Fitting a nanobody to the pilot lipoprotein GspS-beta

A binder at this site faces a mixed surface. Hydrophobic side chains, which are favorable to bury, lie close to arginines and aspartates, which need polar partners when they lose contact with water. The target is the type II secretion system pilot lipoprotein GspS-beta from Salinivibrio, possibly a single domain of it, and the binder is a nanobody. All structures and changes in binding described here come from computation, not experiment.

Target sequence: MRLVKVLLMTGLGLILSACSSTQHDQAAEAATQRADMIAQLLPMDIEGYSLVRARAQDVIIELTLLEKNAKKAPGQLFSGLERRYCEDNDIRNMLDSGISYTILVRDTRGRQVLKNAIDATGCAS

Starting nanobody: QVQLVESGGGLVQAGGSLRLSCAASGRAVELLVMGWFRQAPGKEREIVGAISSDGGSTYYADSVRGRVTISRDYAQNTVYLQMNSLKPEDTAVYYCAAARPLFLSPSPREDDYKYWGQGTQVTVSS

Predicted complex (target, then binder):
Amino acid sequence: MRLVKVLLMTGLGLILSACSSTQHDQAAEAATQRADMIAQLLPMDIEGYSLVRARAQDVIIELTLLEKNAKKAPGQLFSGLERRYCEDNDIRNMLDSGISYTILVRDTRGRQVLKNAIDATGCAS
Amino acid sequence: QVQLVESGGGLVQAGGSLRLSCAASGRAVELLVMGWFRQAPGKEREIVGAISSDGGSTYYADSVRGRVTISRDYAQNTVYLQMNSLKPEDTAVYYCAAARPLFLSPSPREDDYKYWGQGTQVTVSS
Repeated sequence: MRLVKVLLMTGLGLILSACSSTQHDQAAEAATQRADMIAQLLPMDIEGYSLVRARAQDVIIELTLLEKNAKKAPGQLFSGLERRYCEDNDIRNMLDSGISYTILVRDTRGRQVLKNAIDATGCAS
Repeated sequence: QVQLVESGGGLVQAGGSLRLSCAASGRAVELLVMGWFRQAPGKEREIVGAISSDGGSTYYADSVRGRVTISRDYAQNTVYLQMNSLKPEDTAVYYCAAARPLFLSPSPREDDYKYWGQGTQVTVSS
């Protein structure tokens, strides 16, 4: 009786802990695979910006864009991308699993003009 | 770095069927959202349908819904457009397209597609 109760409590605790740790490790692996996929096809033009780098660190995918001949301001680019990512069911599943995208924009002189994250909390609004 | 080549176009009678093929080559092509577009003479290019990167979901334009099917063969890196019950209004140049790797779900938005084939002519006689 006591061993079964301890095993159930320990087993449930281990399952929850292992599931949480496994989910994080799966998300980090998915973020790495996603960033690598994007990176294989860079550089890429996006609305007058050039996407030049995609790298994952843990569950964070950093996308680095350079201004070229953009008609939209960096904030407008970010808001449009955030909306599109929240509406993409497969990307939304990644966000809901704990993955985030950091959008880093540099101007024509190399100065950082935007650094914002797309994550699941941004899609709730 | 990504190349798409359409084939299978031709002349077909109204009510007939035709299958278009799109041979894809290049890095990571098996991971891209793929779409079929068409452009009739004097008209703007329009979506026909699209298939997600993993093949699990599809989108079809209302004008072709129920008459077309998109599928992919990952072993051959080929995307198919099966068209049935063809009408003279389906006469167009048909283009295969692959999306930028920024999106994963099927998209009707032409602006999401970076890589394009040369097109294949489909002519449906009345």

Residues are numbered sequentially along each chain, without an antibody numbering scheme. Each variant is built from the working design, the best one so far, and compared with it.

What does p.Ala28Asn do in the binder's CDR1, where alanine rests against the target's Gln40? The result is a predicted loss. Asparagine hydrogen-bonds to Gln40 and touches target Leu41, but binder Pro101 loses contact with target Ile38. A small shift in the fit may cost more than the new bond supplies.

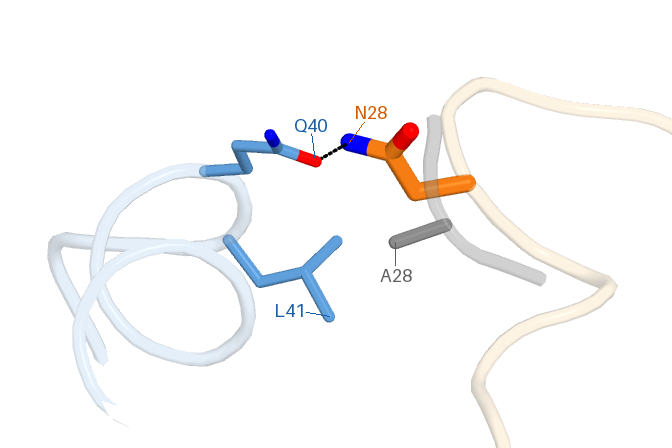
The p.Ala28Asn replacement beside target Gln40 and Leu41, with the old side chain gray, the new one orange and target residues blue. Only one of the repeated predictions is pictured each time, with dashes for its possible hydrogen bonds; the text goes by what most predictions agree on, which may be fewer bonds.

How does p.Ser105Tyr fare in CDR3, where serine hydrogen-bonds to the target's Asp88 and Asp90 and to the backbone of Asn89 and Asp90? It is computed to be strongly unfavorable, and no reliable binding arrangement emerges. Tyrosine keeps a hydroxyl but carries it much farther out, probably beyond these closely spaced partners.

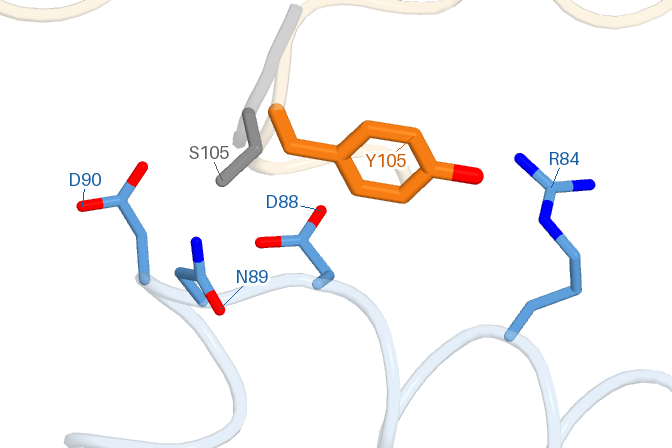
The p.Ser105Tyr variant laid onto the earlier pose, near target Asp88, Asn89 and Asp90.

What follows from p.Phe103Asp, at a CDR3 ring that lies against the target's helical Leu81, Arg84 and Tyr85? A large loss is predicted, with the binder's placement left uncertain. Although Arg84 might seem a natural partner, a short carboxylate probably cannot replace the ring's broad nonpolar surface.

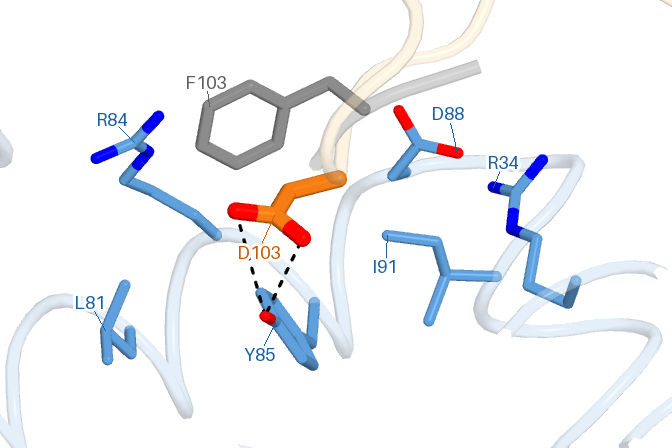
The p.Phe103Asp replacement with target Leu81, Arg84, Tyr85 and Asp88.

What happens when p.Pro101Glu, p.Leu104Tyr and p.Ser105Tyr are combined in CDR3? Proline contacts the target's Ile38, Leu41 and Met44 and bonds through its backbone to Arg34. Leucine touches target Arg34, Met37, Asp90 and Ile91, with a backbone bond to Asp88, while serine bonds to target residues 88 to 90. The combination brings a large predicted loss and no dependable model of the complex. Tyr105 alone has a similar effect, so the other two replacements cannot be judged.

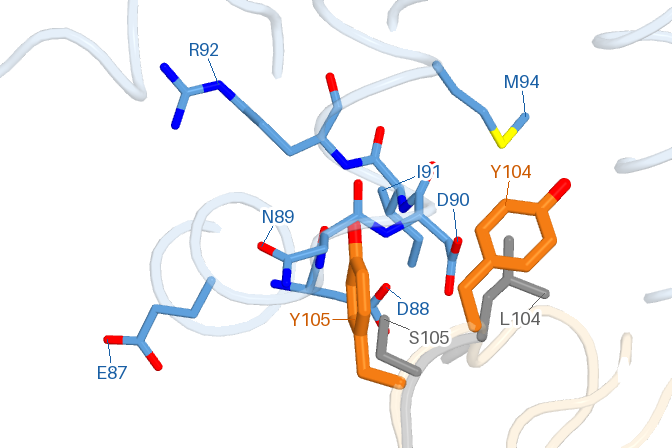
The p.Leu104Tyr and p.Ser105Tyr replacements laid onto the earlier pose, near target Asp88, Asp90 and Ile91.

What does a positive charge, p.Phe103Lys, do in place of the ring against target Leu81, Arg84 and Tyr85? It is computed to be unfavorable. Lysine gives up those contacts for a salt bridge with target Asp88, and binder Arg100 lets go of target Met44 and Asp45. The bridge and some new CDR1 contacts may compensate in part for the missing ring.

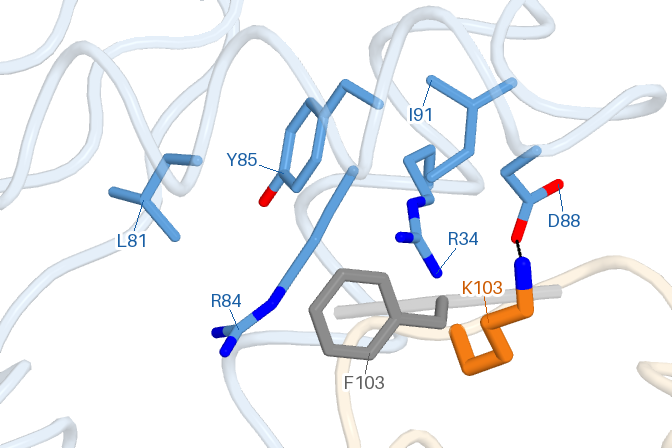
The p.Phe103Lys replacement with target Leu81, Arg84, Tyr85 and Asp88.

How does p.Phe103Leu compare, keeping a hydrophobic side chain against the same three target residues? The predicted loss is large, and the binder finds no convincing position. Taken with aspartate and lysine, this suggests that the site rewards the size and flat shape of phenylalanine, and that hydrophobicity alone is insufficient.

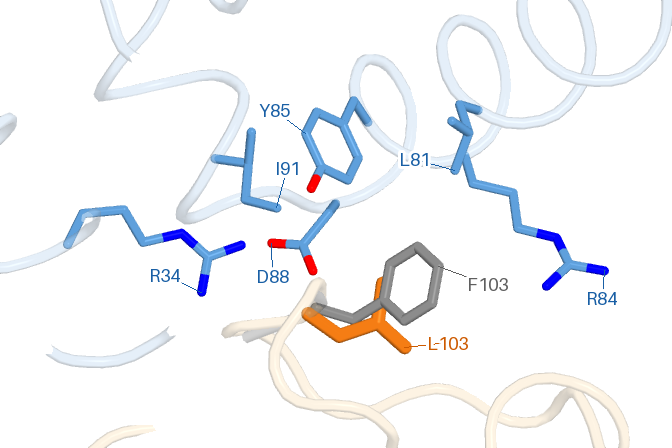
The p.Phe103Leu replacement with target Leu81, Arg84 and Tyr85.

What comes of p.Ala28Asn, p.Arg100Tyr and p.Leu104Ala together? Alanine touches target Gln40, arginine touches target Met44 and bonds to the Asp45 backbone, and leucine lies among target Arg34, Met37, Asp90 and Ile91. The set gives a predicted gain, and all three enter the working design. Asn28 bonds to the Gln40 backbone, Tyr100 stays against Met44, and Ala104 keeps the Ile91 contact and the backbone bond to Asp88. Binder Leu31 also reaches target Gln40 and Leu41, and binder Ser57 bonds to target Asp90. The loops may be settling differently, but no single replacement earns the credit, and Asn28 alone was computed to be unfavorable.

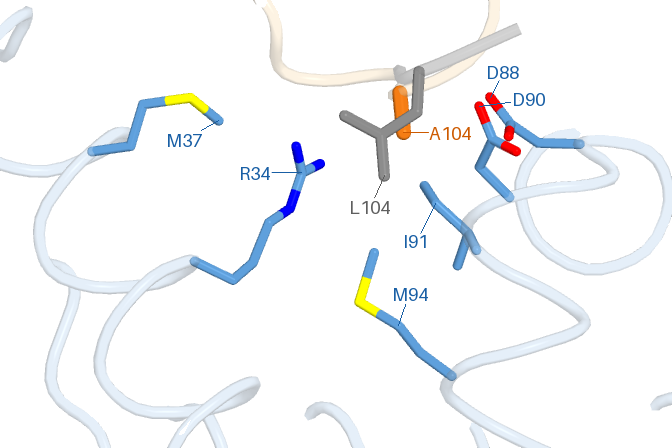
The p.Leu104Ala replacement among target Arg34, Met37, Asp88, Asp90 and Ile91.

What is the effect of p.Arg27Tyr, at a CDR1 position with no consistent target contact? The computation finds it strongly unfavorable. Tyrosine reaches target Gln40, but three pairings between binder and target disappear: Leu31 with Leu41, Ser57 with Asp90, and Phe103 with Leu81. The ring may tilt the binder, and the contacts gained elsewhere apparently do not make up for it.

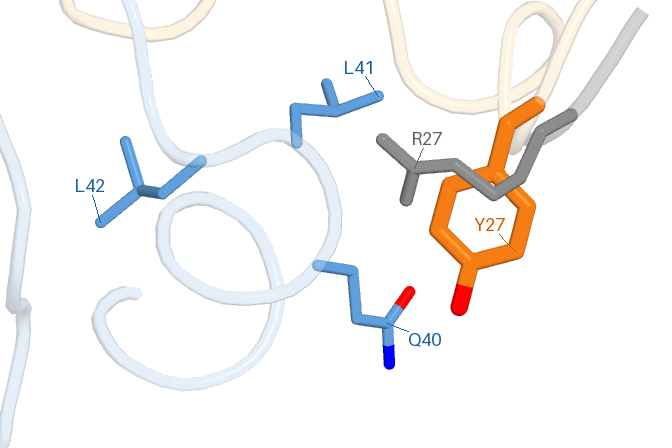
The p.Arg27Tyr replacement beside target Gln40, Leu41 and Leu42.

How do p.Tyr100Phe, p.Ser105Asp and p.Asp112Pro act together in CDR3? Tyrosine lies on target Met44, serine bonds to target Asp88, and aspartate forms a salt bridge with target Arg84. A large predicted loss follows, without a trustworthy bound structure. Asp105 would put negative charge beside two target aspartates, and Pro112 cannot make the salt bridge. Either could contribute, but the three effects are not separated.

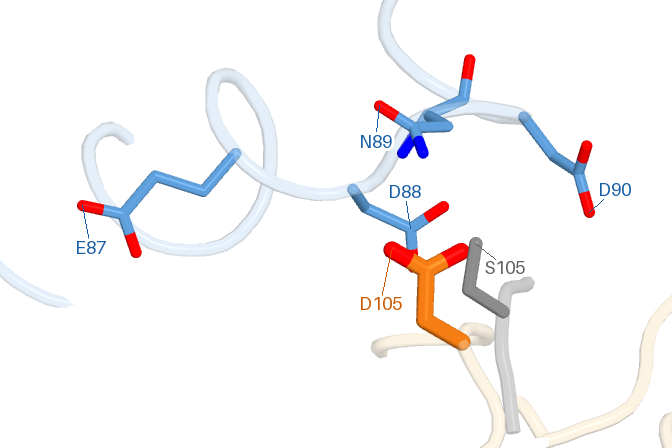
The p.Ser105Asp replacement laid onto the earlier pose, near target Asp88, Asn89 and Asp90.

What does p.Ser57Tyr change in CDR2, where serine hydrogen-bonds to target Asp90? The variant shows a predicted loss. The ring rests against Asp90, but the hydrogen bond is gone. A carboxylate is probably better served by a nearby hydroxyl than by aromatic bulk.

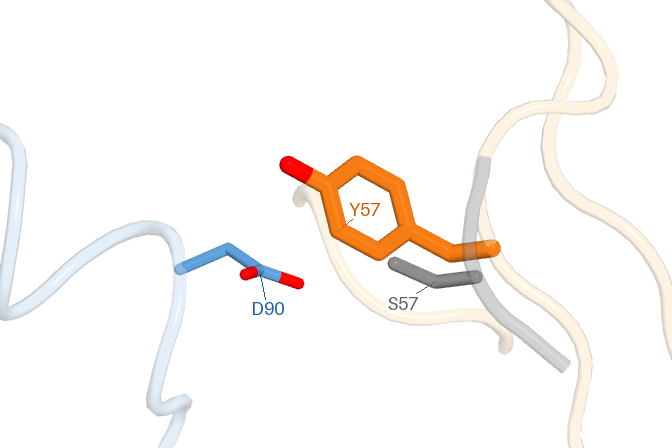
The p.Ser57Tyr replacement beside target Asp90.

How much does p.Leu32Val matter, shortening the CDR1 side chain that touches target Leu41? It is computed to be highly unfavorable. Valine makes no lasting target contact, while binder Leu31, Ser57 and Ala104 lose their contacts with target Gln40, Asp90 and Ile91, respectively. Leucine's extra reach may help steady the whole interface.

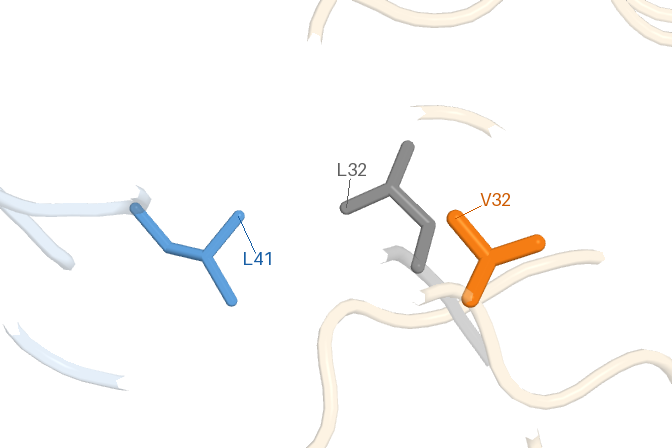
The p.Leu32Val replacement beside target Leu41.

What results from p.Leu31Ile in CDR1 with p.Tyr100Trp and p.Arg109Asn in CDR3? Leucine covers target Met37, Gln40 and Leu41, tyrosine touches target Met44, and arginine lies against target Arg84 despite their like charges. The outcome is a large predicted loss, with no well-defined complex. Altered branching at 31 or added bulk at 100 might outweigh any relief from repulsion, though the cause cannot be assigned.

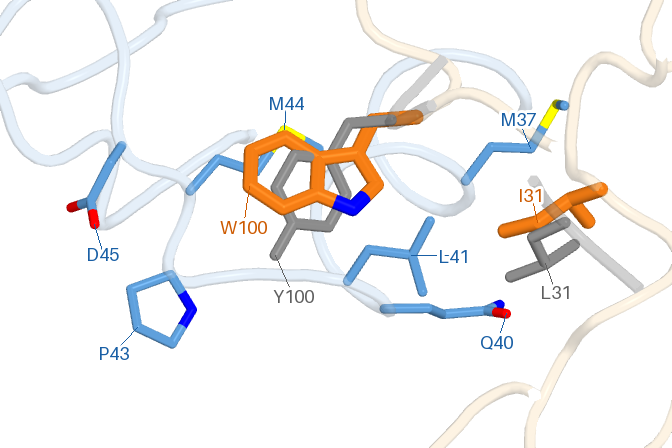
The p.Leu31Ile and p.Tyr100Trp replacements near target Met37, Gln40, Leu41 and Met44.

What happens with p.Leu102Pro in CDR3, where leucine touches target Ile46 and bonds through its backbone to target Arg34 and Tyr85? It is computed to be very unfavorable, and the binder's position becomes uncertain. Proline lacks a backbone NH, restricts the loop's shape and has less reach, so it probably disturbs both kinds of contact.

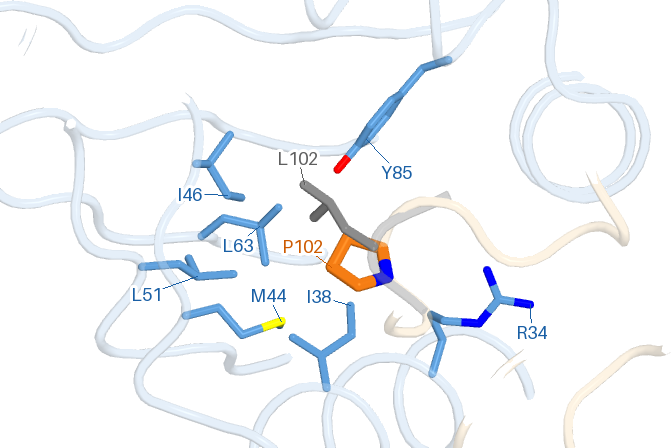
The p.Leu102Pro replacement with target Arg34, Ile46 and Tyr85.

What about p.Val33Ile, at a CDR1 residue that makes no regular contact with the target? This one is a predicted gain and joins the working design. Isoleucine also stays clear of the target, so the contacts do not explain the result. Better packing within the binder is one possibility.

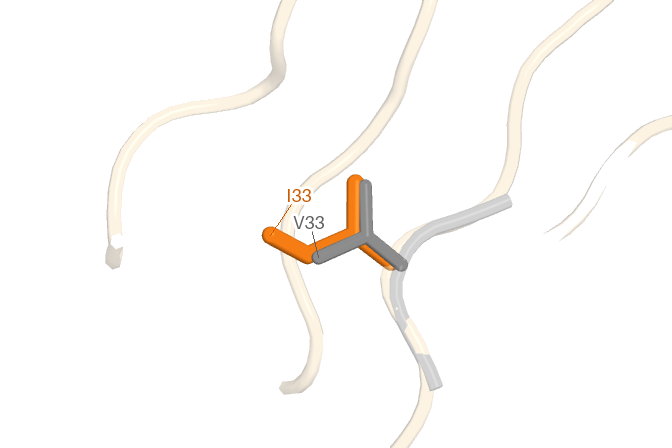
The p.Val33Ile replacement, with no target residue close enough to be drawn.

How does p.Leu102Pro behave with binder Ile33 in place, and leucine still engaging target Arg34, Ile46 and Tyr85? Again the predicted loss is large, and no credible complex forms. The repeat supports the inference that this position needs leucine's backbone chemistry, its reach, or both.

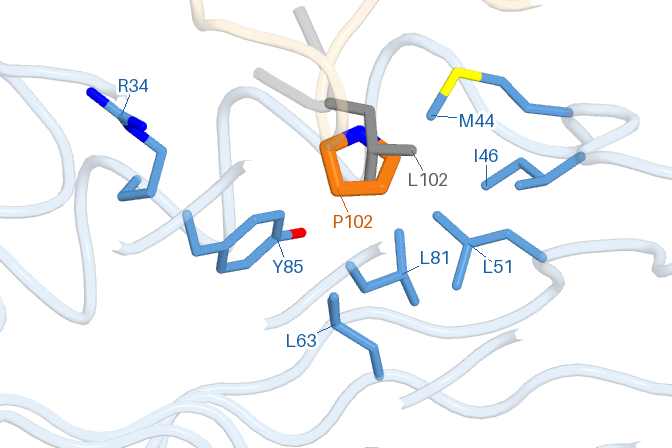
The p.Leu102Pro replacement in the Ile33 background, with target Arg34, Ile46 and Tyr85.

What does p.Tyr100Gln do where the binder's ring lies on target Met44? It is computed to be favorable and is carried forward. Glutamine keeps the Met44 contact and adds a hydrogen bond to the backbone of target Leu41, while binder Pro101 regains contact with Met44. A slimmer, flexible side chain likely satisfies the backbone while leaving room for its neighbor.

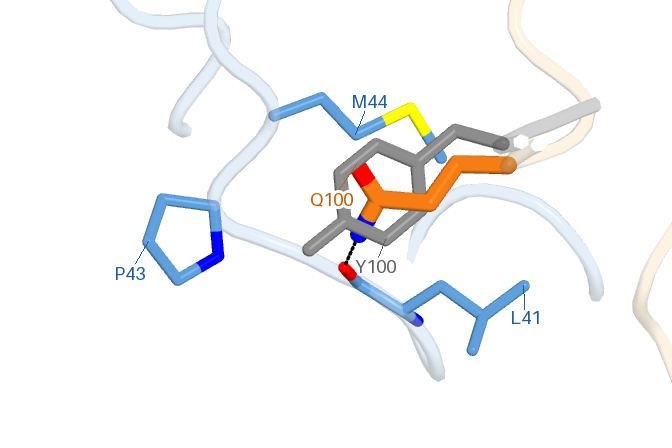
The p.Tyr100Gln replacement with target Leu41, Pro43 and Met44.

What is the combined effect of p.Pro101Thr, p.Ser105Ala and p.Pro106Gln in CDR3? Pro101 contacts target Met37, Leu41 and Met44 and bonds to Arg34, Ser105 bonds to target residues 88 to 90, and Pro106 only grazes target Asp90. Together they produce a large predicted loss. Gln106 gains a backbone bond to Asp88 and contact with Asn89, but Thr101 and Ala105 only brush the target, and binder Ala104 loses its bond to Asp88. The missing hydroxyl and a looser loop are plausible causes, though neither is isolated.

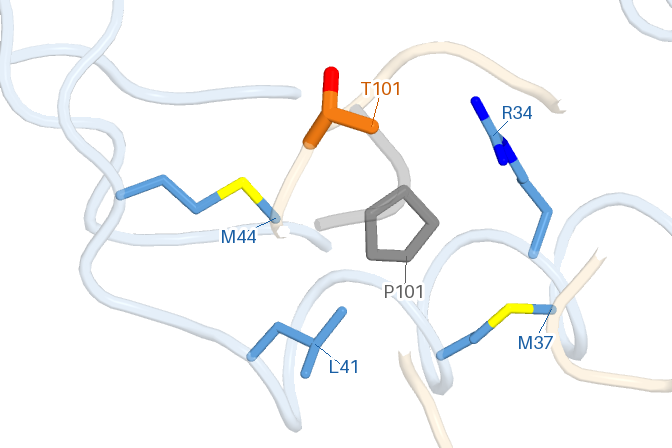
The p.Pro101Thr replacement with target Arg34, Met37, Leu41 and Met44.

The best design overall carries p.Ala28Asn, p.Val33Ile, p.Arg100Gln and p.Leu104Ala. It shows a large predicted gain over the start, and its interface is modelled with confidence.

Final nanobody: QVQLVESGGGLVQAGGSLRLSCAASGRNVELLIMGWFRQAPGKEREIVGAISSDGGSTYYADSVRGRVTISRDYAQNTVYLQMNSLKPEDTAVYYCAAAQPLFASPSPREDDYKYWGQGTQVTVSS

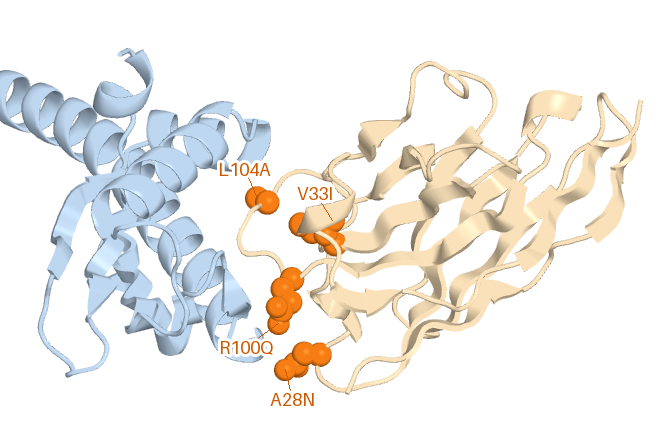
The whole final complex, with the target pale blue, the binder pale orange and side chains that differ from the start as orange spheres.

The predictions favor a binder whose CDR3 combines hydrophobic contact with backbone hydrogen bonds. Its core is Pro101 against target Met37, Leu41 and Met44, Leu102 against target Ile46, and the aromatic Phe103 against target Leu81, Arg84 and Tyr85. The evidence is most direct for 102 and 103, which were replaced singly. On either side, the favored residues are a flexible amide at 100, a small alanine at 104, and a serine at 105 that bonds to the target's acidic stretch.

Around this core, the predictions favor binder leucines at 31 and 32 against target Leu41, isoleucine at 33, and a small hydroxyl at 57 for target Asp90. Binder Arg27 and Asn28 bond to the target's Gln40 backbone, and binder Asp112 pairs with target Arg84. The changes to avoid are tyrosine at binder positions 27, 57 or 105, a shorter side chain at 32, proline at 102, and removal of the ring at 103.